# Side-chain changes in a nanobody against a cupin mannose-6-phosphate isomerase

The starting design is a 121-residue nanobody modelled against a cupin-superfamily mannose-6-phosphate isomerase from Bacillota. It sits across several target strands and their neighbouring loops, using all three CDRs and some framework. All structures and binding effects here are computed, not measured, and may be mistaken.

Target sequence: MYYNPYPCPHWGNPPLFPPDYWRPPLIDLKDYGADPFVVNIEEATLQNPNFRTALWTGKHLQLTLMSIEIGDDIGLEVHPDVDQFLRIEQGQGIVLMGDNKNNLYFQRRVSDNYAIFVPAGIWHNVINTGCTPLKLYSIYAPPEHPHGTIHRTKADAEKAKERKSY

Starting design: EVQLVESGGGLVQPGGSLTLSCAASGFTVSSYLMAWYRQAPGKKRELVAGITIDGNTFYMDSVKGRFTISRDNAKNSVYLQMNSLRAEDTAVYYCARYSAPDPDSTASSHWGQGTLVTVSS

Backbone model:
Amino acid sequence: MYYNPYPCPHWGNPPLFPPDYWRPPLIDLKDYGADPFVVNIEEATLQNPNFRTALWTGKHLQLTLMSIEIGDDIGLEVHPDVDQFLRIEQGQGIVLMGDNKNNLYFQRRVSDNYAIFVPAGIWHNVINTGCTPLKLYSIYAPPEHPHGTIHRTKADAEKAKERKSY
Amino acid sequence: EVQLVESGGGLVQPGGSLTLSCAASGFTVSSYLMAWYRQAPGKKRELVAGITIDGNTFYMDSVKGRFTISRDNAKNSVYLQMNSLRAEDTAVYYCARYSAPDPDSTASSHWGQGTLVTVSS
């Protein structure tokens, strides 16, 4: 017997958005690091339209906001010297982890409020298996991306990987 | 030496059913997330359904309630039962072992050659 506590409604039309005068104040999404900074992280994450937006880059950690298209994924990758934390703010997905790209032995469903811990050196990916964009934020320790990084699309992020010269 | 061979596609009327099969060799299907993708003419390949190592299934909204993914570990095979087919389900269907594709390969070792499903009156 199967139960999905987070089902996608089968109603036809997408849900109506609230009127603009009811929305939380828009957050200016840019990299505020490394100054002292306070933000409602859920609101910032849900308002992010980009595949990746760096929100705060410091000396020892970096926070990025992410939005993953329906049926798409972050992309299989490994960070040899970086621990990574991800938190799902809205949506449903599958996290994959393993000791190499051909052995992703750890696979778990994730949804709102789930935390994902990726140790340095572990291959990982997150697939959006839901019916809405998957909204999450990621913390890298130490920083992974340049200060102020914005990738509007996954394709932009992939082009940036091809051009990087670390 | 990894191979995935899809079969079972064909011409079917709207509302009909088909069962797709994916025979795998060179690896054990139960050791990977296995997925079905589809590609309609002029469109990008899209995820349809998947099954995890632990046997949990997931479906994209466009097929939920109509399609069922399953696997048979003894036959090293994955299946997609497609019911209540619609014209928009017309596509080439690919079985996939979910992992990064080999960038030096002209044919992905993670994909089969595909099987065509045509839903037409």
């Amino acid at each position: 017997m199967y139960y999905n506590p987070y089902p996608c409604p089968h109603w036809g039309n997408p849900p109506l958005f609230p009127p603009d005068y009811w929305r939380p104040p828009l957050i200016d999404l840019k990299d505020y690091g490394a100054d002292p900074f306070v933000v409602n992280i859920e609101e910032a994450t849900l308002q992010n339209p980009n595949f990746r937006t760096a929100l705060w880059t410091g000396k020892h950690l970096q926070l990025t906001l992410m939005s993953i298209e329906i049926g798409d994924d972050i992309g299989l990758e490994v960070h040899p010297d970086v621990d990574q934390f991800l938190r799902i703010e809205q949506g449903q997905g599958i996290v994959l982890m393993g000791d190499n790209k051909n052995n992703l032995y750890f696979q778990r469903r994730v949804s709102d409020n789930y935390a994902i811990f990726v140790p340095a050196g572990i291959w990982h990916n997150v697939i959006n298996t839901g019916c809405t964009p998957l909204k999450l934020y990621s913390i890298y320790a130490p920083p992974e991306h340049p200060h102020g990084t914005i990738h509007r699309t996954k394709a932009d992020a992939e082009k940036a990987k091809e051009r990087k010269s670390y | 030496e990894v191979q995935l061979v899809e079969s079972g596609g064909g011409l079917v009327q709207p509302g009909g059913s088909l069962t797709l099969s994916c025979a795998a060799s060179g690896f054990t299907v139960s050791s990977y997330l296995m997925a079905w993708y589809r590609q309609a003419p002029g469109k990008k390949r899209e995820l349809v359904a998947g099954i995890t190592i632990d046997g949990n299934t997931f479906y994209m909204d466009s097929v939920k309630g109509r399609f069922t993914i399953s696997r048979d570990n003894a036959k090293n095979s994955v299946y997609l039962q497609m019911n209540s087919l619609r014209a928009e389900d017309t596509a080439v269907y690919y079985c996939a072992r979910y992992s990064a594709p080999d960038p030096d390969s002209t044919a992905s070792s993670h994909w089969g050659q595909g099987t065509l499903v045509t839903v037409s009156s």

Numbering runs sequentially along each chain and follows no antibody scheme.

The binder's Leu33, Phe58 and Tyr98 cover a hydrophobic patch formed by target Ile94, Leu96 and Ile127, and Tyr98 also hydrogen-bonds to target Asp73 and Asn125. The CDR2 backbone bonds to target Gln107 and Arg109, while Tyr32 in CDR1 bonds to the backbone of target Asn102. Each round makes one change to the reference, the best design so far, and is judged against it.

## CDR1 and CDR3 over the hydrophobic patch

Round 1. The predicted outcome of Leu33Met is a loss of binding to the target. In the reference, this CDR1 leucine rests against target Leu96 and Gln107. The methionine variant has no reliable placement, so its contacts cannot be read. A compact, branched side chain may suit this surface better than a longer, flexible one.

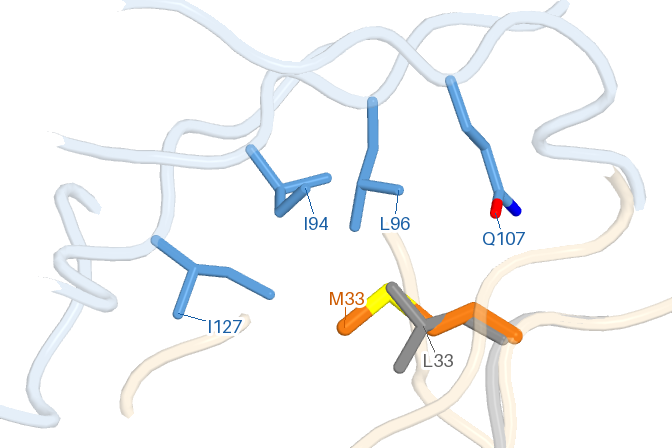
Leu33Met laid onto the earlier design's pose near target Ile94, Leu96, Gln107 and Ile127, with the old side chain gray, the new one orange and target residues blue. Only one of the repeated predictions is pictured each time, with dashes for its possible hydrogen bonds; the discussion ignores those that don't recur across predictions.

Round 2. Should Tyr98Trp be made, recognition of the target is expected to deteriorate. The CDR3 tyrosine combines packing against target Leu96 and Ile127 with hydrogen bonds to Asp73 and Asn125. With tryptophan, the binding geometry becomes uncertain. The larger ring system lacks the hydroxyl and may fit poorly in the same space, and Tyr98 stays.

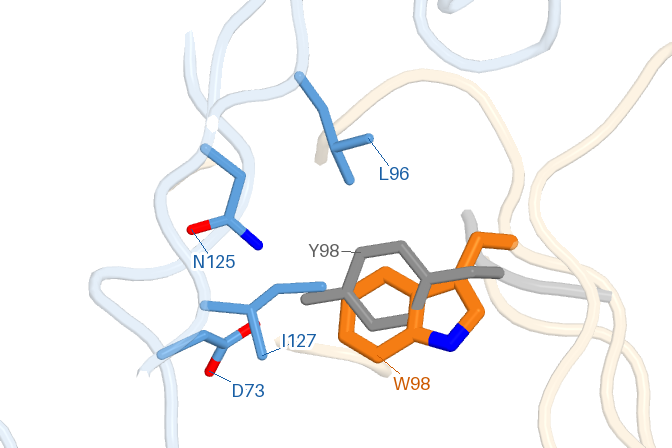
Tyr98Trp laid onto the earlier design's pose, with target Asp73, Leu96, Asn125 and Ile127.

## CDR2 along the target strands

Round 3. My read on Thr52Leu is a large gain in predicted affinity. The binder's threonine only grazes target Gln107, whereas leucine settles against Ile94. A longer, nonpolar side chain probably buries a part of the hydrophobic patch that the small, polar threonine cannot reach. Thr52Leu is carried forward in the reference.

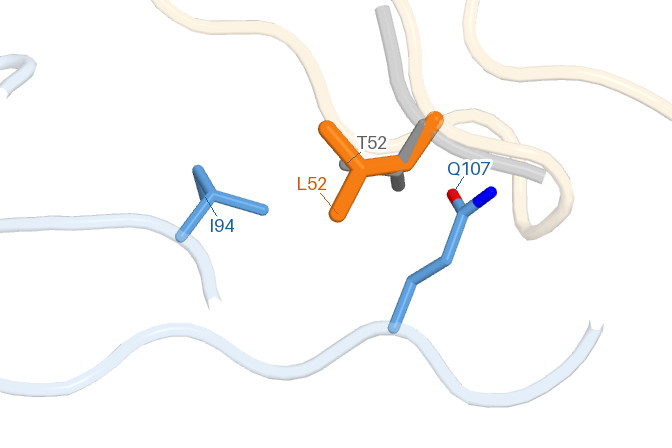
Thr52Leu with target Ile94 and Gln107.

Round 4. Thr57Arg in the binder leaves modelled binding about as it is. Both residues hydrogen-bond to target Arg109 through their backbone, which likely explains why such different side chains are interchangeable here. The reference keeps Thr57.

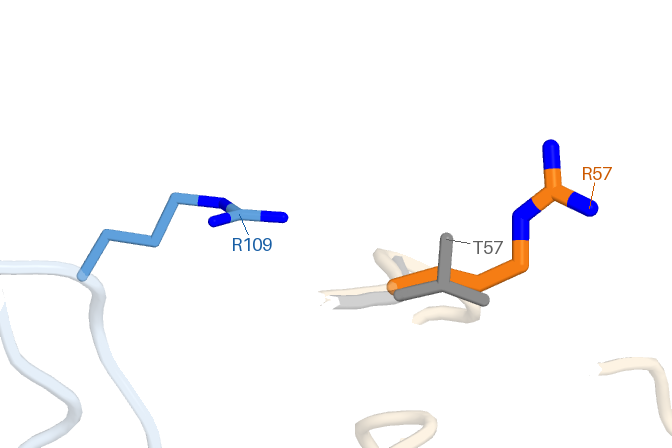
Thr57Arg with target Arg109.

## CDR3 beside the target loops

Round 5. The computed outcome of Ser99Glu is no real change in binding. Serine and glutamate alike only brush target Leu76, Lys101, Asn102 and Leu104, and the added carboxylate forms no salt bridge with the lysine. Binder Ala100 gains packing against target Leu76 while binder Arg97 loses its hydrogen bond to Asn102, possibly an even trade. The change is not kept.

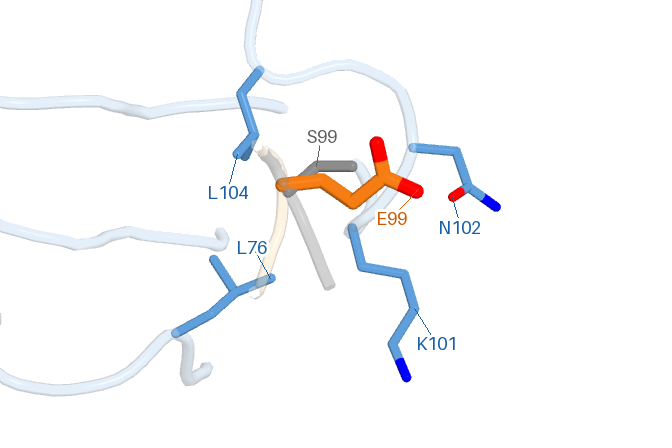
Ser99Glu with target Leu76, Lys101, Asn102 and Leu104.

Round 6. With Ser99Gly, recognition of the target is predicted to improve. Glycine has the same marginal contacts as serine, but the loop around it gains backbone hydrogen bonds: binder Ala100 to target Asn102, and binder Pro103 and Ser105 to target Lys101. Glycine allows backbone angles that other residues disfavor, which may let CDR3 lie more closely along this target loop. Ser99Gly joins Thr52Leu in the reference.

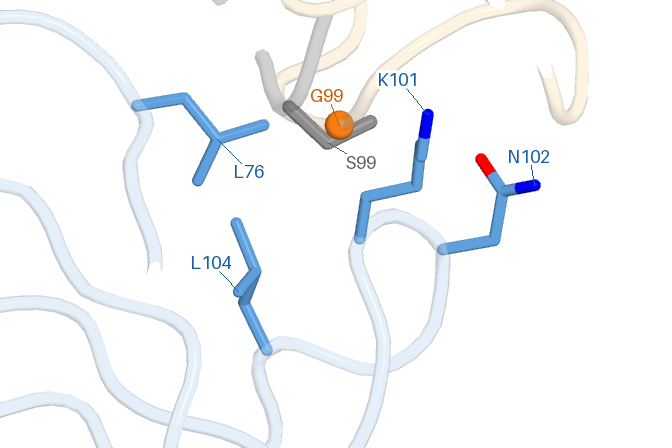
Ser99Gly with target Leu76, Lys101, Asn102 and Leu104.

## CDR2 near target Arg109 and Ile94

Round 7. I read Asn56Ile as a probable loss in computed affinity. The asparagine hardly reaches target Arg109, while isoleucine packs against it. Binder Tyr98 also gains a hydrogen bond to target Asp73, and binder Asp102 a salt bridge with Lys101. However, binder Met60 leaves target Ile70, and the backbone bonds from binder Ala100 and Pro103 to Asn102 and Lys101 disappear. These losses may outweigh the new contacts, and Asn56 stays.

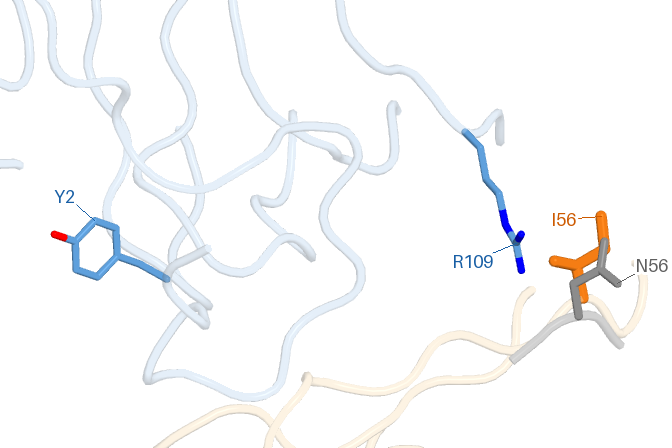
Asn56Ile with target Tyr2 and Arg109.

Round 8. Leu52Val in the binder greatly weakens predicted binding. Leucine lies against target Ile94, but the valine variant cannot be placed with confidence. Valine is shaped much like the original threonine, which suggests that hydrophobicity is not enough here without leucine's reach.

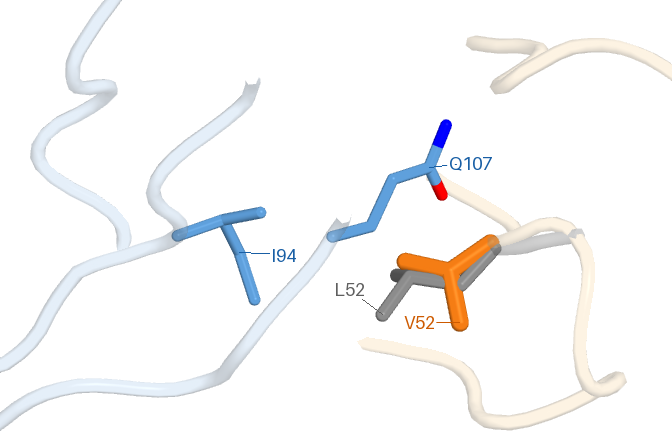
Leu52Val laid onto the earlier design's pose, with target Ile94 and Gln107.

## The middle of CDR3 and the hydrophobic patch

Round 9. The modelled outcome of Pro103Glu is essentially unchanged binding. The backbone hydrogen bond to target Lys101 survives, so the side chain seems to matter little. Binder Leu33 and Ile53 pick up contacts with target Ile94 and Tyr105 respectively, while binder Arg97 and Ala100 lose their bonds to Asn102. The reference keeps proline.

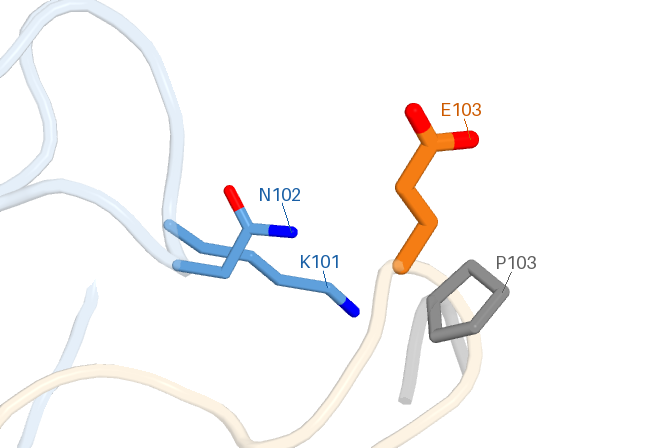
Pro103Glu with target Lys101 and Asn102.

Round 10. Should Leu33Phe be made, recognition is expected to deteriorate sharply. Phenylalanine retains leucine's contact with target Leu96 and adds Ile127, and binder Ile53 gains Tyr105. Farther away, binder Met60, Asp61 and Ala100 lose their packing against target Ile70, Cys131 and Lys101 respectively. The bulky ring may act as a wedge, touching more locally while shifting the rest of the nanobody.

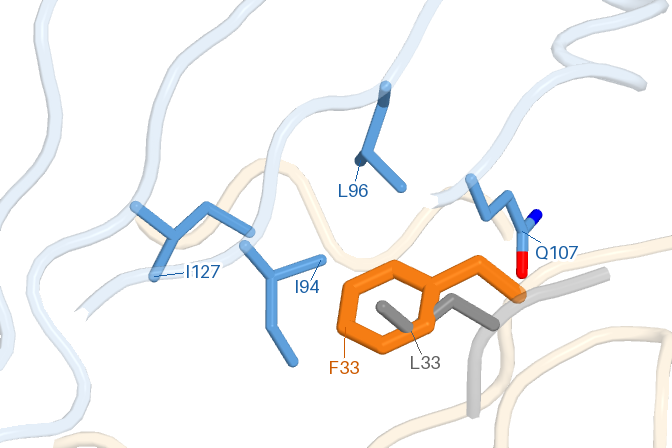
Leu33Phe with target Ile94, Leu96, Gln107 and Ile127.

Round 11. My read on Pro101Tyr is a loss in predicted affinity. Neither residue engages much: proline skims target Asn102, and tyrosine skims Asp73. Binder Tyr98 gains packing and a hydrogen bond with Asp73, but binder Ala100 loses its contacts with target Lys101 and Asn102, and Pro103 its backbone bond to Lys101. Proline's rigid ring may help shape CDR3 for those contacts, and it stays.

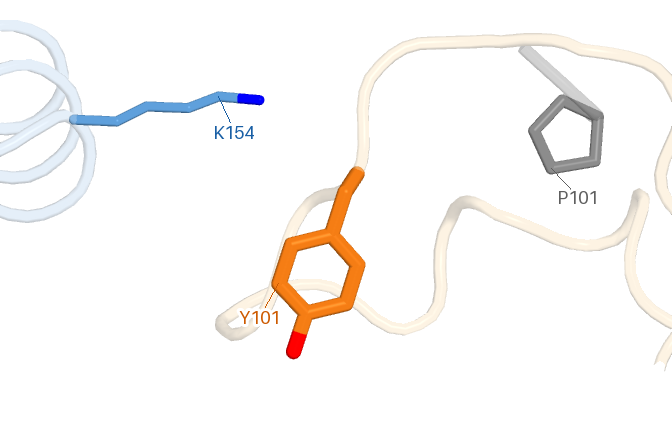
Pro101Tyr with the old binder laid onto the new pose, beside target Lys154.

Round 12. Tyr98Phe in the binder weakens computed binding. The ring still covers target Leu96 and Ile127 and now touches Asp73, while binder Pro101 gains contact with Leu76. Binder Met60 parts from target Ile70, and binder Ala100 from Lys101 and Asn102. The hydroxyl may suit the polar edge of the patch, but Tyr98 shows no steady hydrogen bond in this reference, so a broken hydroxyl bond cannot be assumed.

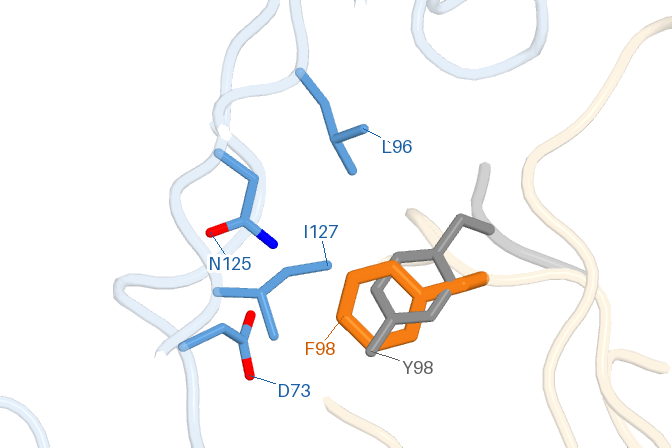
Tyr98Phe with target Asp73, Leu96, Asn125 and Ile127.

Round 13. The predicted outcome of Leu52Tyr is a large loss of binding. Where the binder's leucine meets target Ile94, tyrosine yields no trustworthy arrangement of the complex. Taken with threonine and valine, this suggests a narrow preference for size and shape, with the aromatic ring probably too large. Leu52 stays.

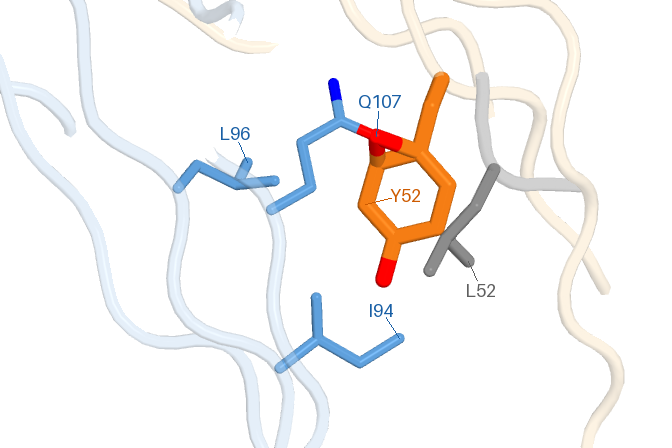
Leu52Tyr with target Ile94, Leu96 and Gln107.

## The ends of CDR3 near target Asp73

Round 14. With Ser109Lys, recognition of the target is expected to improve. The binder's serine has no lasting target contact, whereas lysine reaches Asp73 and forms a salt bridge. That attraction appears to outweigh the nearby positive charge of target Lys154, as well as the loss of binder Tyr32's packing and the Arg97 and Ala100 hydrogen bonds at target Asn102. Ser109Lys is carried forward with Thr52Leu and Ser99Gly.

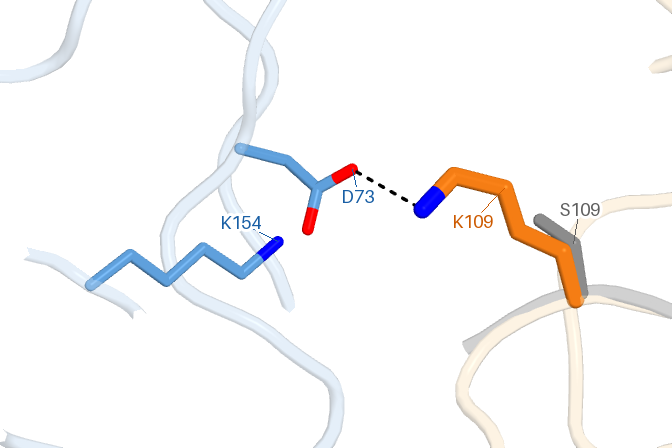
Ser109Lys with target Asp73 and Lys154.

Round 15. I read Tyr98Met as a large loss in modelled affinity. Tyrosine spans target Leu96 and Ile127, while methionine holds only Ile127. Binder Ala100 and Pro103 also let go of target Lys101, although binder Tyr32 regains its packing against Asn102. A flat, rigid ring probably both covers the patch and braces CDR3 in a way that a flexible chain cannot. Tyr98 stays.

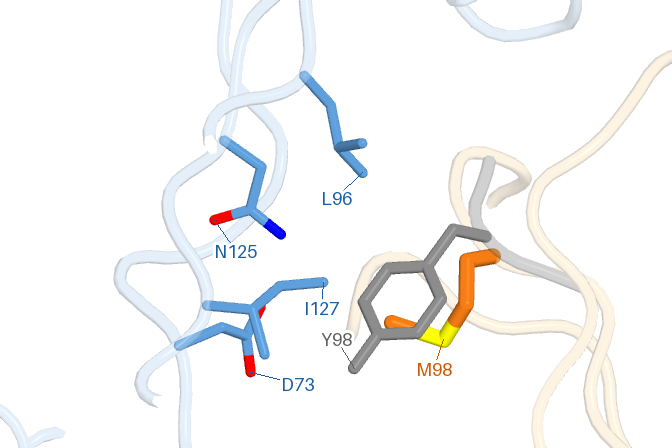
Tyr98Met with target Asp73, Leu96, Asn125 and Ile127.

## CDR2 and CDR3 facing the target loops

Round 16. Tyr59Ser in the binder leaves predicted binding much the same. This CDR2 tyrosine makes only glancing contact with target Thr129, and serine makes none that persists. The ring apparently contributes little to the interface. The reference is unchanged.

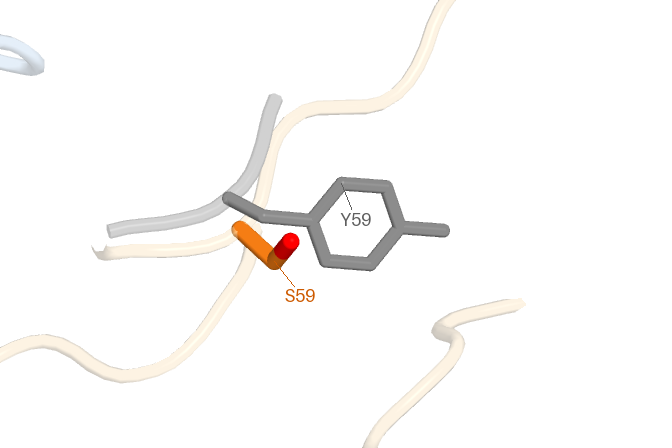
Tyr59Ser, with no target residue close enough to be drawn.

Round 17. The computed outcome of Pro103Arg is no real difference in binding. Arginine preserves the backbone hydrogen bond to target Lys101, and binder Leu33 regains contact with target Leu96. Both charges are thus tolerated at binder position 103, as fits a contact made by the main chain. Proline is retained.

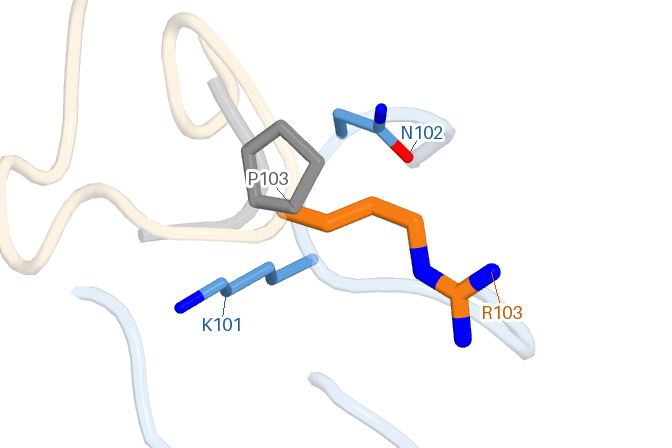
Pro103Arg with target Lys101 and Asn102.

## The whole interface

The best design of the series carries Thr52Leu, Ser99Gly and Ser109Lys. It ranks far above the start in predicted binding, and its interface is modelled with confidence.

Final design: EVQLVESGGGLVQPGGSLTLSCAASGFTVSSYLMAWYRQAPGKKRELVAGILIDGNTFYMDSVKGRFTISRDNAKNSVYLQMNSLRAEDTAVYYCARYGAPDPDSTASKHWGQGTLVTVSS

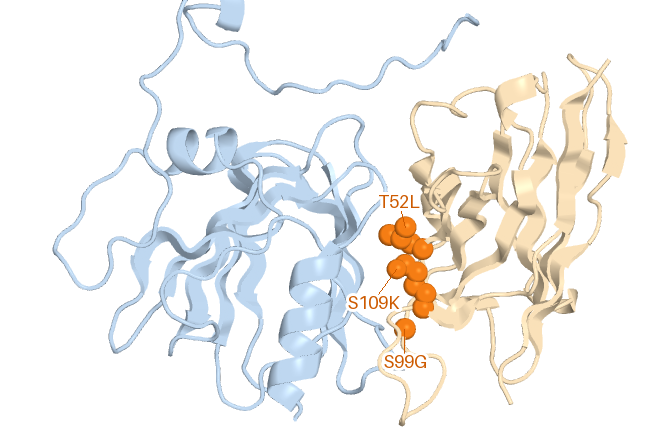
The whole final complex, with the target pale blue, the binder pale orange and the side chains that differ from the start as orange spheres.

The predictions favor a closely fitted hydrophobic cover for target Ile94, Leu96 and Ile127. Among the residues tried, that means leucine at binder positions 33 and 52 and tyrosine at 98. Binder Phe58 shares this patch, Ile53 lies against target Tyr105 and Gln107, and framework Lys44 pairs with target Glu69, though none of these is varied.

Around that core, the predictions favor a CDR3 whose backbone can bond to target Lys101, with glycine at binder position 99 and proline at 101. They also favor a lysine at binder position 109 that reaches target Asp73. Binder positions 57 and 103, which bond through the backbone, and the peripheral position 59 tolerate the replacements tried without a clear gain.

The changes to avoid in the binder, on these predictions, are short or aromatic side chains at 52, methionine or phenylalanine at 33, tryptophan, phenylalanine or methionine at 98, isoleucine at 56 and tyrosine at 101. Extra local packing is a poor guide on this target when it comes at the cost of contacts elsewhere, particularly those between CDR3 and the target loop around Lys101.